# Substitutions in a minibinder against a bacterial GCN5-related N-acetyltransferase

The target is a bacterial GCN5-related N-acetyltransferase.

Target sequence: MNDIEVREFREGDESAFRRLNEEWIVRYFKLEAKDEYAFANPRETILDHGGRIFFAVRARECVGCCALLAMGPDEYEVAKMAVTASAQGSGLGKLLLQSTIKAARIAGAKRLYLETNHALTPAIRLYESLGFRHLPIERVVPSAYERADVFMELVLAMPAR

Starting binder sequence: DEEEIERELSREERERFREFLRAVRGRKGRSRRARLFIFRRLFRELYRFVFRRAKNFELLDRLRRLYRRLFRRYFFRRRR

Co-folded model of the target and the binder:
């Protein structure tokens, strides 16, 4: 962990963003139309709409990533979180997600939303450990991803003193 | 913005969108649960119709954001 840098997306990172995410998507699922939409032009589809993309870098290699999608003036979606297999189990996912949450707080977010799948148990446990709660059924909206069947929210309200 | 969304919808989609918005206001005599069921059903139908037509993910994301805002305004309960 001492050798890990978290930094934001730069020109040329498109292939790393695709590679890191395709690794888990094709292992457990199949690529969907919205995946290709994001990977083909992450600047246009994410950054230009007020989103952000973070990378975890070890020895100049991108070993993890996580995106914030702007969902409104005070809401972001955490999406496209990935840690390459060789870096799993090292606490990297927690570091990356904590950095992403911090960035969202600084940007004024009150809520973070995410979609995932029940088969991704380690990710769900990580989200729960950082305070994400499962959404009640009446708040679940359709997803553009067929694979999405777990929906969670983190409320970032000002803490009591 | 409702107006921005409406401009990007087809004529058929606009009819569904307007029906969805009317459901937010509900009719007197319907329970909250019934109004929420109709609200969710109409949104799901609209969303899938737009998705099938063009897979315009920017428009779909705007629709999902509007849904969350309307739900929060009209159906979200604050309990004491």
């Amino acid at each position: 962990m001492n050798d890990i840098e978290v930094r934001e997306f730069r020109e040329g990172d498109e292939s790393a963003f695709r590679r890191l995410n395709e690794e888990w998507i094709v292992r457990y699922f199949k690529l969907e139309a919205k995946d290709e939409y994001a990977f083909a032009n992450p600047r246009e589809t994410i950054l230009d709409h007020g989103g952000r993309i973070f990378f975890a870098v070890r020895a100049r290699e991108c070993v993890g990533c996580c995106a914030l999608l702007a969902m409104g003036p005070d809401e972001y979606e955490v999406a496209k979180m990935a840690v390459t297999a060789s870096a799993q189990g090292s606490g990297l996912g927690k570091l990356l997600l904590q950095s992403t949450i911090k960035a969202a707080r600084i940007a004024g977010a009150k809520r973070l939303y995410l979609e995932t799948n029940h088969a991704l148990t380690p990710a769900i446990r990580l989200y729960e450990s950082l305070g994400f709660r499962h959404l009640p059924i009446e708040r679940v909206v359709p997803s553009a991803y067929e694979r999405a069947d777990v929906f969670m929210e983190l409320v970032l309200a000002m803490p009591a003193r | 913005d409702e107006e921005e969304i409406e401009r990007e919808l087809s004529r058929e989609e606009r009819e569904r969108f307007r029906e969805f918005l009317r459901a937010v206001r509900g009719r007197k005599g319907r329970s909250r649960r019934a109004r929420l069921f109709i609200f969710r059903r109409l949104f799901r139908e609209l969303y899938r119709f737009v998705f099938r037509r063009a897979k315009n993910f920017e428009l779909l994301d705007r629709l999902r954001r509007l849904y969350r805002r309307l739900f929060r305004r009209y159906f979200f309960r604050r309990r004491r």

Every structure and outcome here is a computed prediction, and none has been confirmed by experiment.

## F57L

Would the binder's F57L variant bind better or worse than its parent sequence, here the starting design? Worse; predicted binding drops. F57, in the binder's fourth helix, nestles among the target's A33, K34, Y37 and A144. The variant cannot be placed reliably, so its contacts are unknown, but leucine may be too small to span those residues.

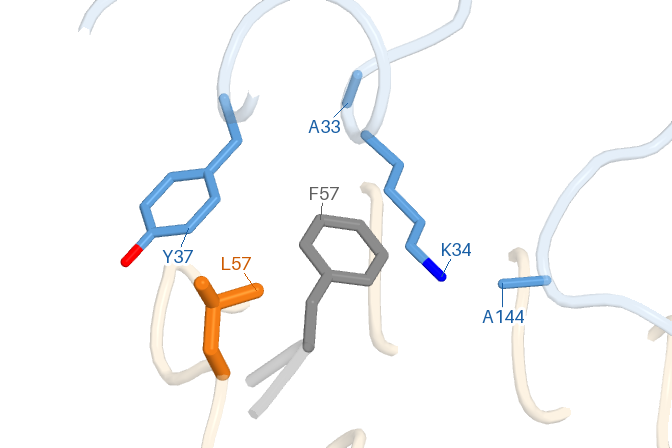
F57L beside the target's A33, K34, Y37 and A144, with the old side chain gray, the new one orange and target residues blue. Each close-up shows one of several predicted models, with close polar atoms joined by dashes; some don't hold up in repeat predictions, and the text doesn't count them.

## F57Q

Does F57Q retain, exceed or fall short of the parent's binding? It is predicted to fall short, again without a dependable docked arrangement. Glutamine puts a flexible, polar side chain where a flat ring lay, and probably covers this patch of the target poorly. F57 stays.

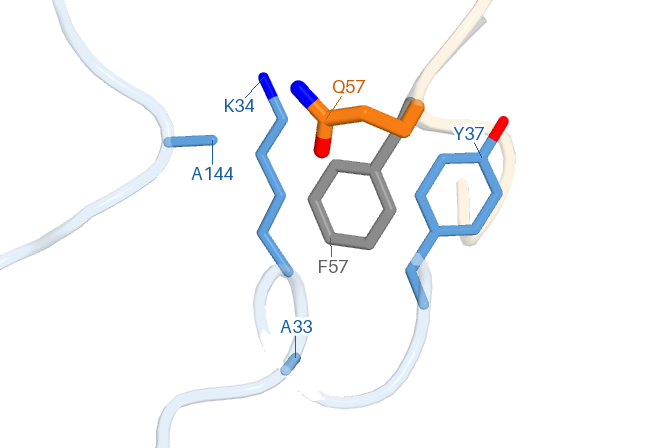
F57Q laid onto the earlier design's pose, near the target's A33, K34, Y37 and A144.

## F43H

Does F43H hurt or help? It hurts predicted binding. F43, in the binder's third helix, rests against the target's P142, while the histidine variant has no trustworthy placement. Proline offers a nonpolar surface, which plausibly suits a greasy partner better than a polar ring.

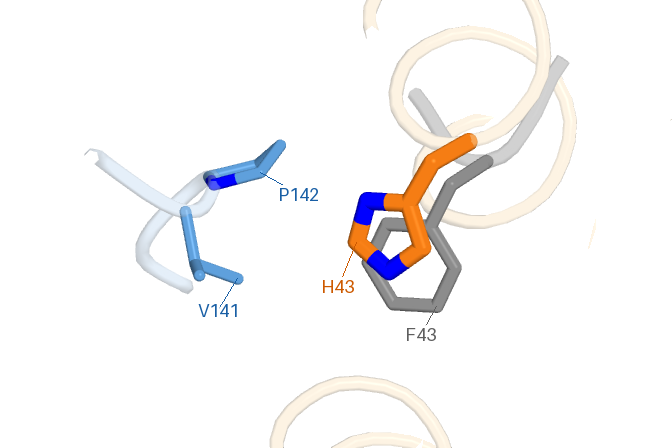
F43H beside the target's V141 and P142.

## Y47L

Is Y47L a better or worse prospect for binding? Worse, by prediction. One turn along from F43, the binder's Y47 lies over the target's P142 and S143 and hydrogen-bonds to the backbone of A144. Leucine has neither ring nor hydroxyl, and because the variant's position is uncertain, it is unclear which loss matters.

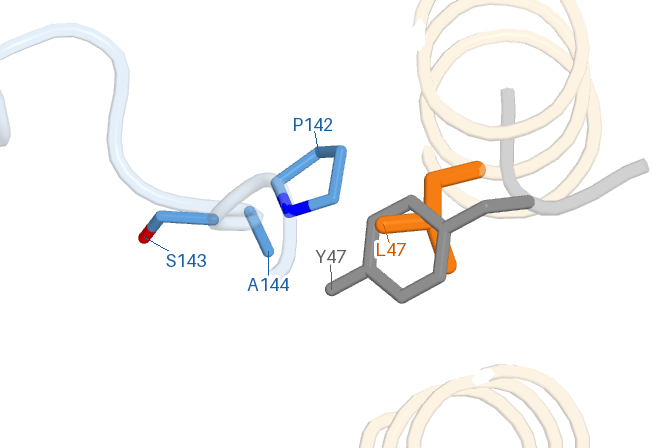
Y47L beside the target's P142, S143 and A144.

## R44Y/F51Y/R64M

Can R44Y/F51Y/R64M match the parent sequence? Its computed binding falls short, and no reliable complex emerges. In the parent, R44 touches the target's P142 and F51 its A144. The binder's R64, though near the target's positive K34, forms a salt bridge with E115 and hydrogen bonds with Y113 and the P142 backbone. Methionine cannot reproduce that network, but the blame cannot be assigned to one substitution. The starting design remains the parent.

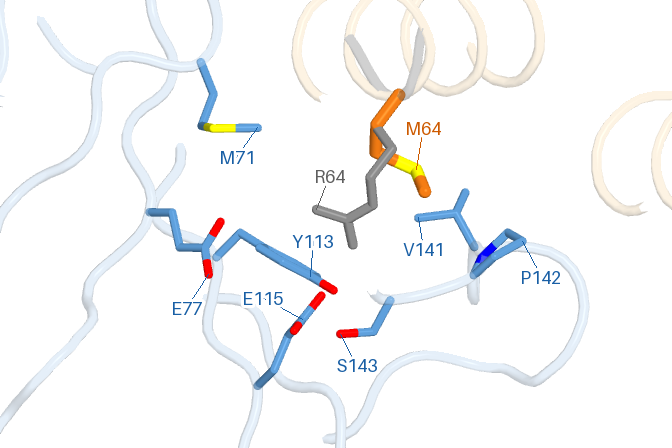
R64M laid onto the earlier design's pose, among target residues including Y113, E115 and P142.

## F76E

Will F76E help or hurt? It helps predicted binding. F76, in a loop after the binder's fourth helix, has no lasting contact with the target, whereas glutamate forms a salt bridge with the target's R111. An acid plausibly suits this positive edge of the site. Meanwhile, the binder's R40 gains contact with the target's I137 and loses a hydrogen bond to the V140 backbone. F76E joins the parent sequence.

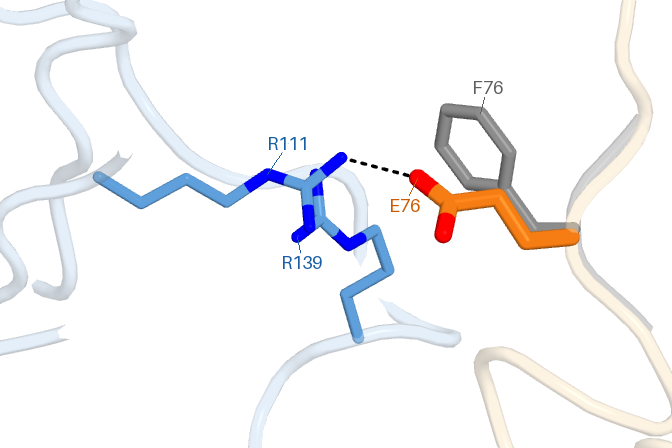
F76E beside the target's R111 and R139.

## F43L/Y47N/R65Y

Would F43L/Y47N/R65Y bind better or worse? Neither; it is predicted to be about the same. L43 meets the target's V141 instead of P142, and N47 only grazes P142. In the fourth helix, R65 touched just the target's M71, but Y65 extends over M71, G72 and E75 and hydrogen-bonds to D74. Gains there may offset losses on the third helix. None of these substitutions is kept.

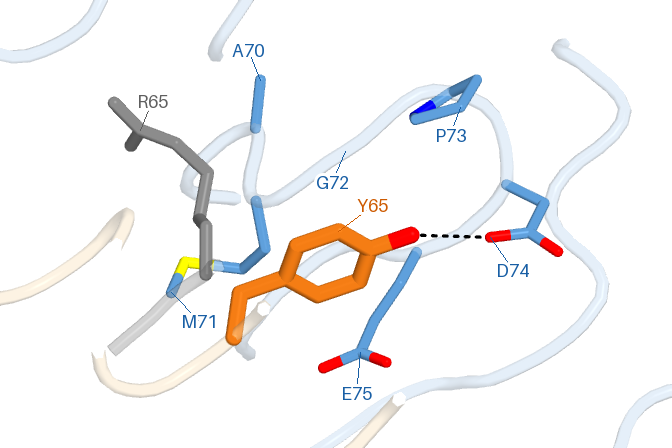
R65Y beside the target's A70 through E75.

## Y47F/R68Q/E76G

Does Y47F/R68Q/E76G exceed, retain or fall short of the parent's binding? It retains it in the prediction. F47 covers the target's P142, S143 and A144 without tyrosine's hydrogen bond. Q68, in the fourth helix, gives up arginine's salt bridge with the target's E75 and its contact with Y113, while G76 loses the bridge to R111. The level result could conceal opposing effects, and the parent stays as it is.

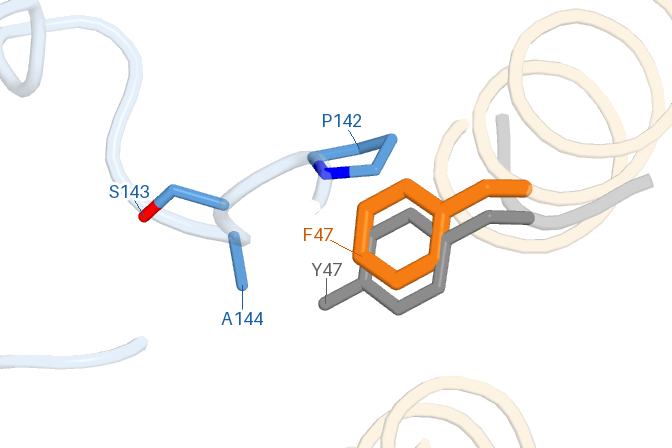
Y47F beside the target's P142, S143 and A144.

## R68M

Is R68M a help or a hindrance? Neither, as modelled. Arginine's contacts with the target's E75 and Y113 give way to methionine's faint brushes with M71, E75 and V141. That salt bridge seems to add little, perhaps because water competes for surface charges. R68 stays.

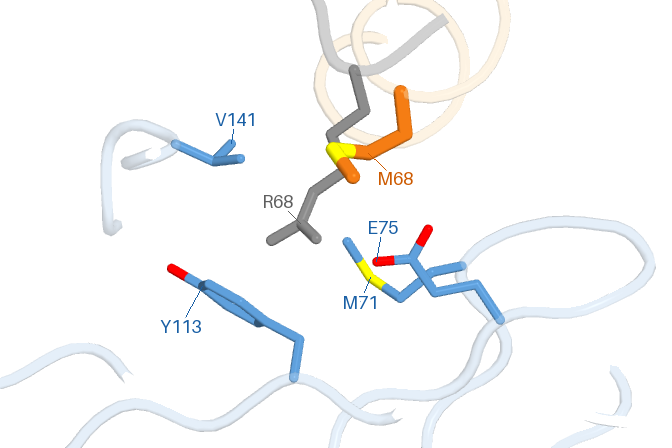
R68M among the target's M71, E75, Y113 and V141.

## Y47F

Does Y47F alone bind better or worse? Better; predicted binding improves. The ring still lies on the target's P142 and S143, and close contact with A144 replaces the backbone hydrogen bond. Together with Y47L, this suggests that the ring is useful and the hydroxyl dispensable. It also hints that R68Q/E76G masked a gain in the earlier combination. Y47F is carried forward alongside F76E.

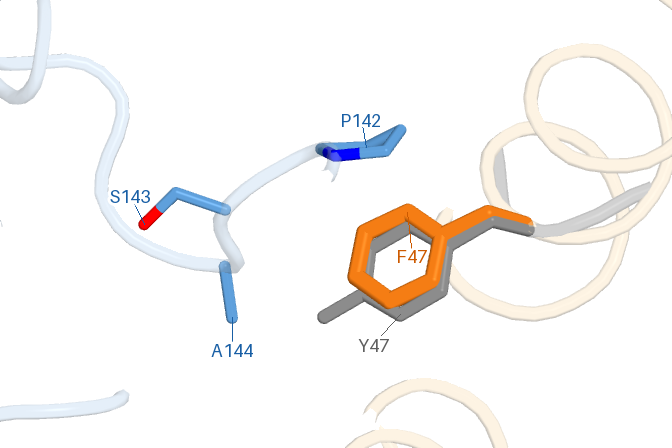
Y47F beside the target's P142, S143 and A144.

## R68Y

Does R68Y keep, surpass or trail the new parent's binding? It is expected to keep it. Tyrosine lies against the target's M71, E75 and V141, giving up the E75 salt bridge and the Y113 contact. The binder's E76 also loses a bridge to the target's R139. Position 68 appears tolerant, and the substitution is not adopted.

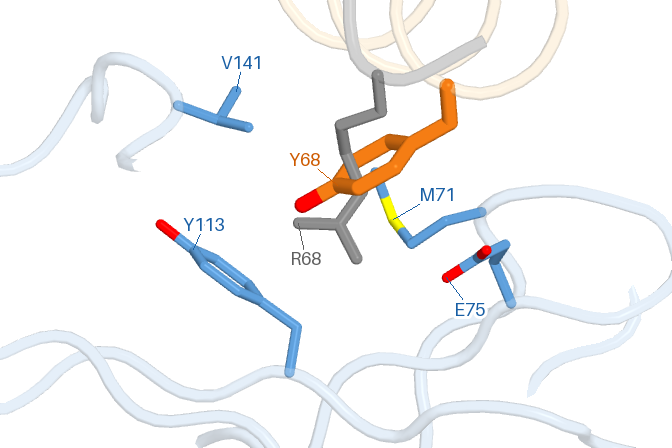
R68Y among the target's M71, E75, Y113 and V141.

## F51K/E58D/R65Y

Does F51K/E58D/R65Y hurt or help? It helps computed binding. F51, in the third helix, merely leaned on the target's A144. Lysine keeps that contact, hydrogen-bonds to the S143 and A144 backbone and forms a salt bridge with E146. In the fourth helix, E58 scarcely met the target's Y37 and H49, whereas the shorter aspartate hydrogen-bonds to both. Y65 spreads beyond arginine's M71 contact to the target's G72, P73 and E75, with a hydrogen bond to D74.

Each looks like a closer chemical match, though none is tested alone. The gain comes even as the binder's E76 loses its bridge to the target's R111. All three enter the parent sequence.

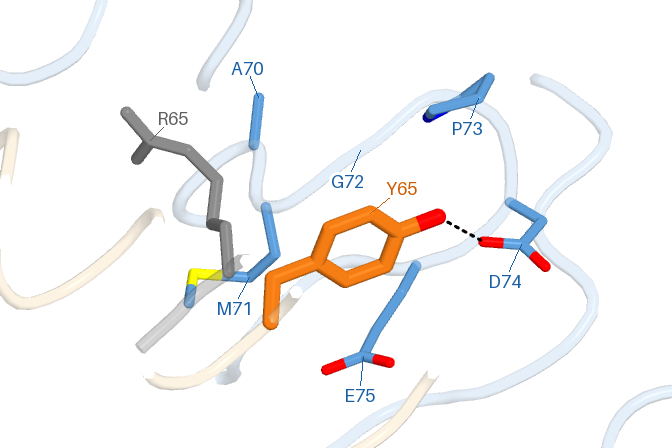
R65Y beside the target's A70 through E75.

## F20M/Y67A/R68M

Is F20M/Y67A/R68M a stronger or weaker binder? Neither; predicted binding is about the same. Position 20, in the second helix, makes no steady target contact with either residue. A67, in the fourth, loses tyrosine's hydrogen bond to the target's E138 backbone and most of its contact with V141. M68 drops the E75 salt bridge but touches the target's Y113 and V141, perhaps compensating. The parent is unchanged.

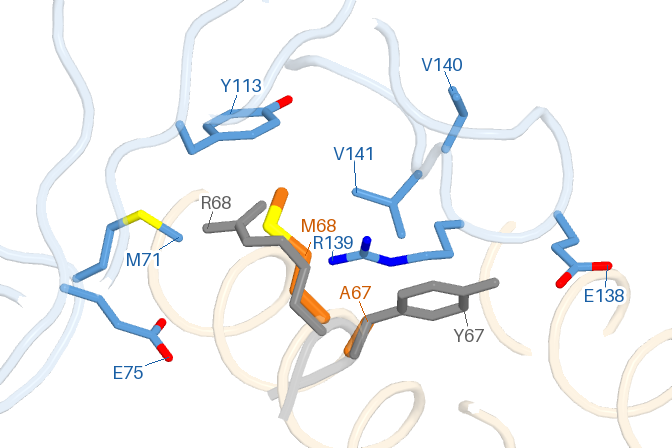
R68M and Y67A among target residues including E75, Y113, E138 and V141.

## R68H

Does R68H fall short of, retain or exceed the parent's binding? The prediction is that it retains it. Histidine stays against the target's Y113 without bridging to E75, further evidence that this charge pair is optional. With nothing gained overall, R68 remains.

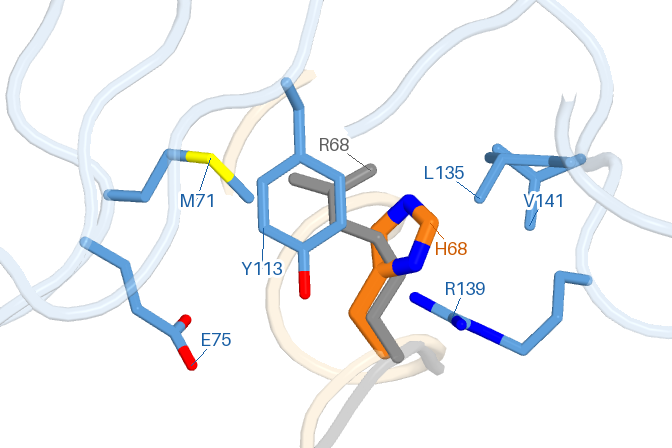
R68H among target residues including E75, Y113 and V141.

## R44F

Will R44F hurt or help? Neither, by prediction. In the third helix, phenylalanine keeps arginine's contact with the target's P142 and adds V141, while the binder's E76 loses its bridge to the target's R139. The extra nonpolar contact brings no net benefit, so R44 stays.

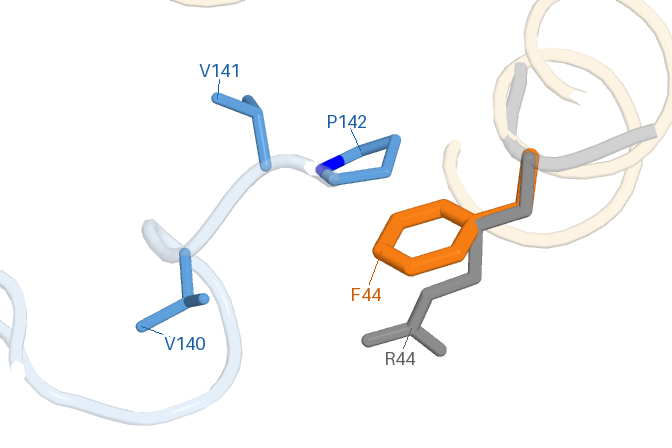
R44F beside the target's V140, V141 and P142.

## R72K

Would R72K bind better or worse? Worse; modelled binding drops. R72, in the fourth helix, forms a salt bridge with the target's E75 and lies against R111, despite the positive charges of R111 and R139. Lysine loses both contacts yet remains near R111. Arginine's longer reach and flat tip probably earn favorable contacts where lysine mostly meets repulsion. R72 is kept.

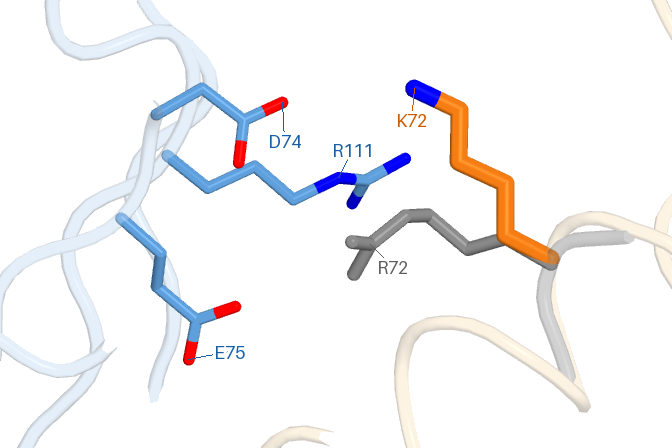
R72K beside the target's D74, E75 and R111.

## F75L

Does F75L retain, exceed or fall short of the parent's binding? It is predicted to retain it. Neither side chain at this fourth-helix position stays in touch with the target, which may explain the indifference. The neighboring E76 loses its bridge to the target's R139 at no evident cost. The parent keeps F75.

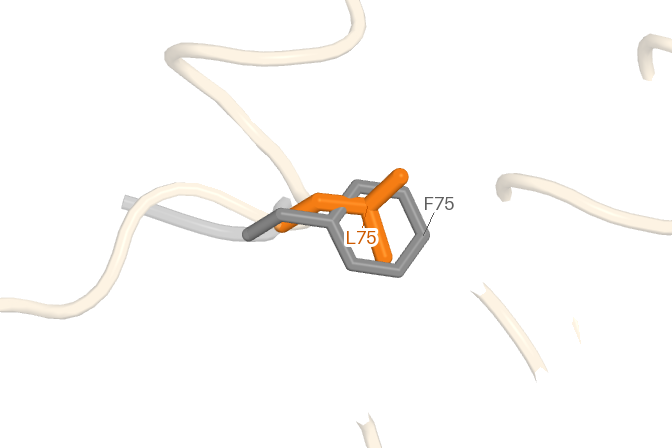
F75L, with no target residue close enough to be drawn.

## F57H

Does F57H help or hurt? It hurts predicted binding badly. Histidine still meets the target's A33, K34 and Y37 but no longer reaches A144. Like leucine and glutamine, it lacks phenylalanine's broad nonpolar ring, which seems needed to join the target's helix to its A144 loop. F57 stays.

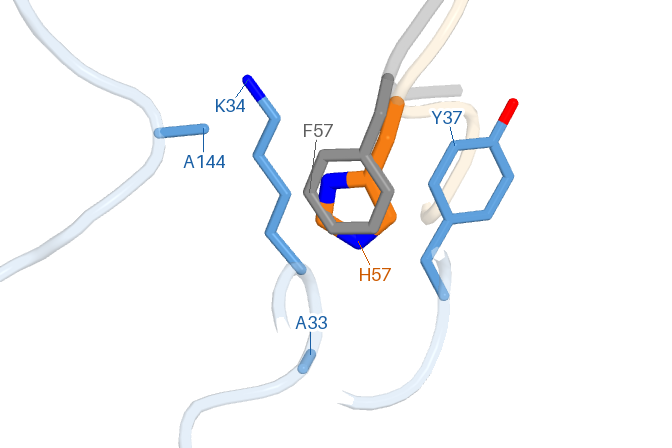
F57H beside the target's A33, K34, Y37 and A144.

## What the target wants from a binder

The best design carries Y47F/F51K/E58D/R65Y/F76E. It has a confidently modelled interface and is predicted to bind far better than the start.

Final binder sequence: DEEEIERELSREERERFREFLRAVRGRKGRSRRARLFIFRRLFRELFRFVKRRAKNFDLLDRLRYLYRRLFRRYFERRRR

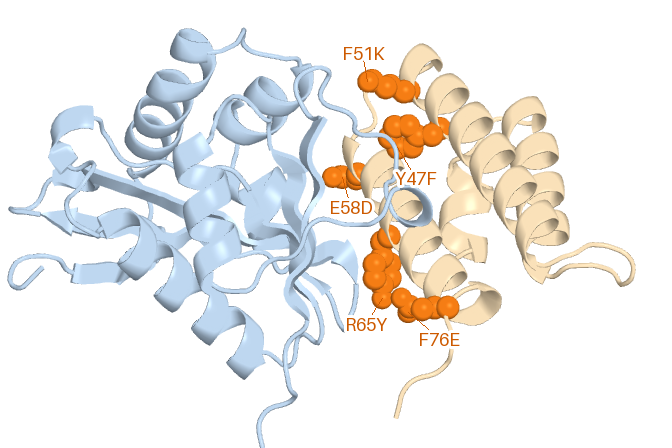
The final complex, with the target pale blue, the binder pale orange and side chains that differ from the start as orange spheres.

The predictions favor phenylalanine at binder position 57, against the target's A33, K34, Y37 and A144. They also favor nonpolar side chains along the target's P142 loop, with phenylalanine at binder positions 43 and 47. As a group, the binder's K51, D58 and Y65 suit the target's E146, its Y37 and H49, and its M71 to E75 stretch, respectively.

Arginine is preferred at binder position 72, reaching the target's E75. Keeping the binder's R64 near the target's E115 looks prudent, although it is never changed alone. Glutamate is favored over phenylalanine at binder position 76, near the target's R111 and R139, even though its salt bridges come and go.

Binder positions 44, 68 and 75 tolerate the single substitutions tried. The predictions argue against leucine, glutamine or histidine at 57, histidine at 43, leucine at 47 and lysine at 72.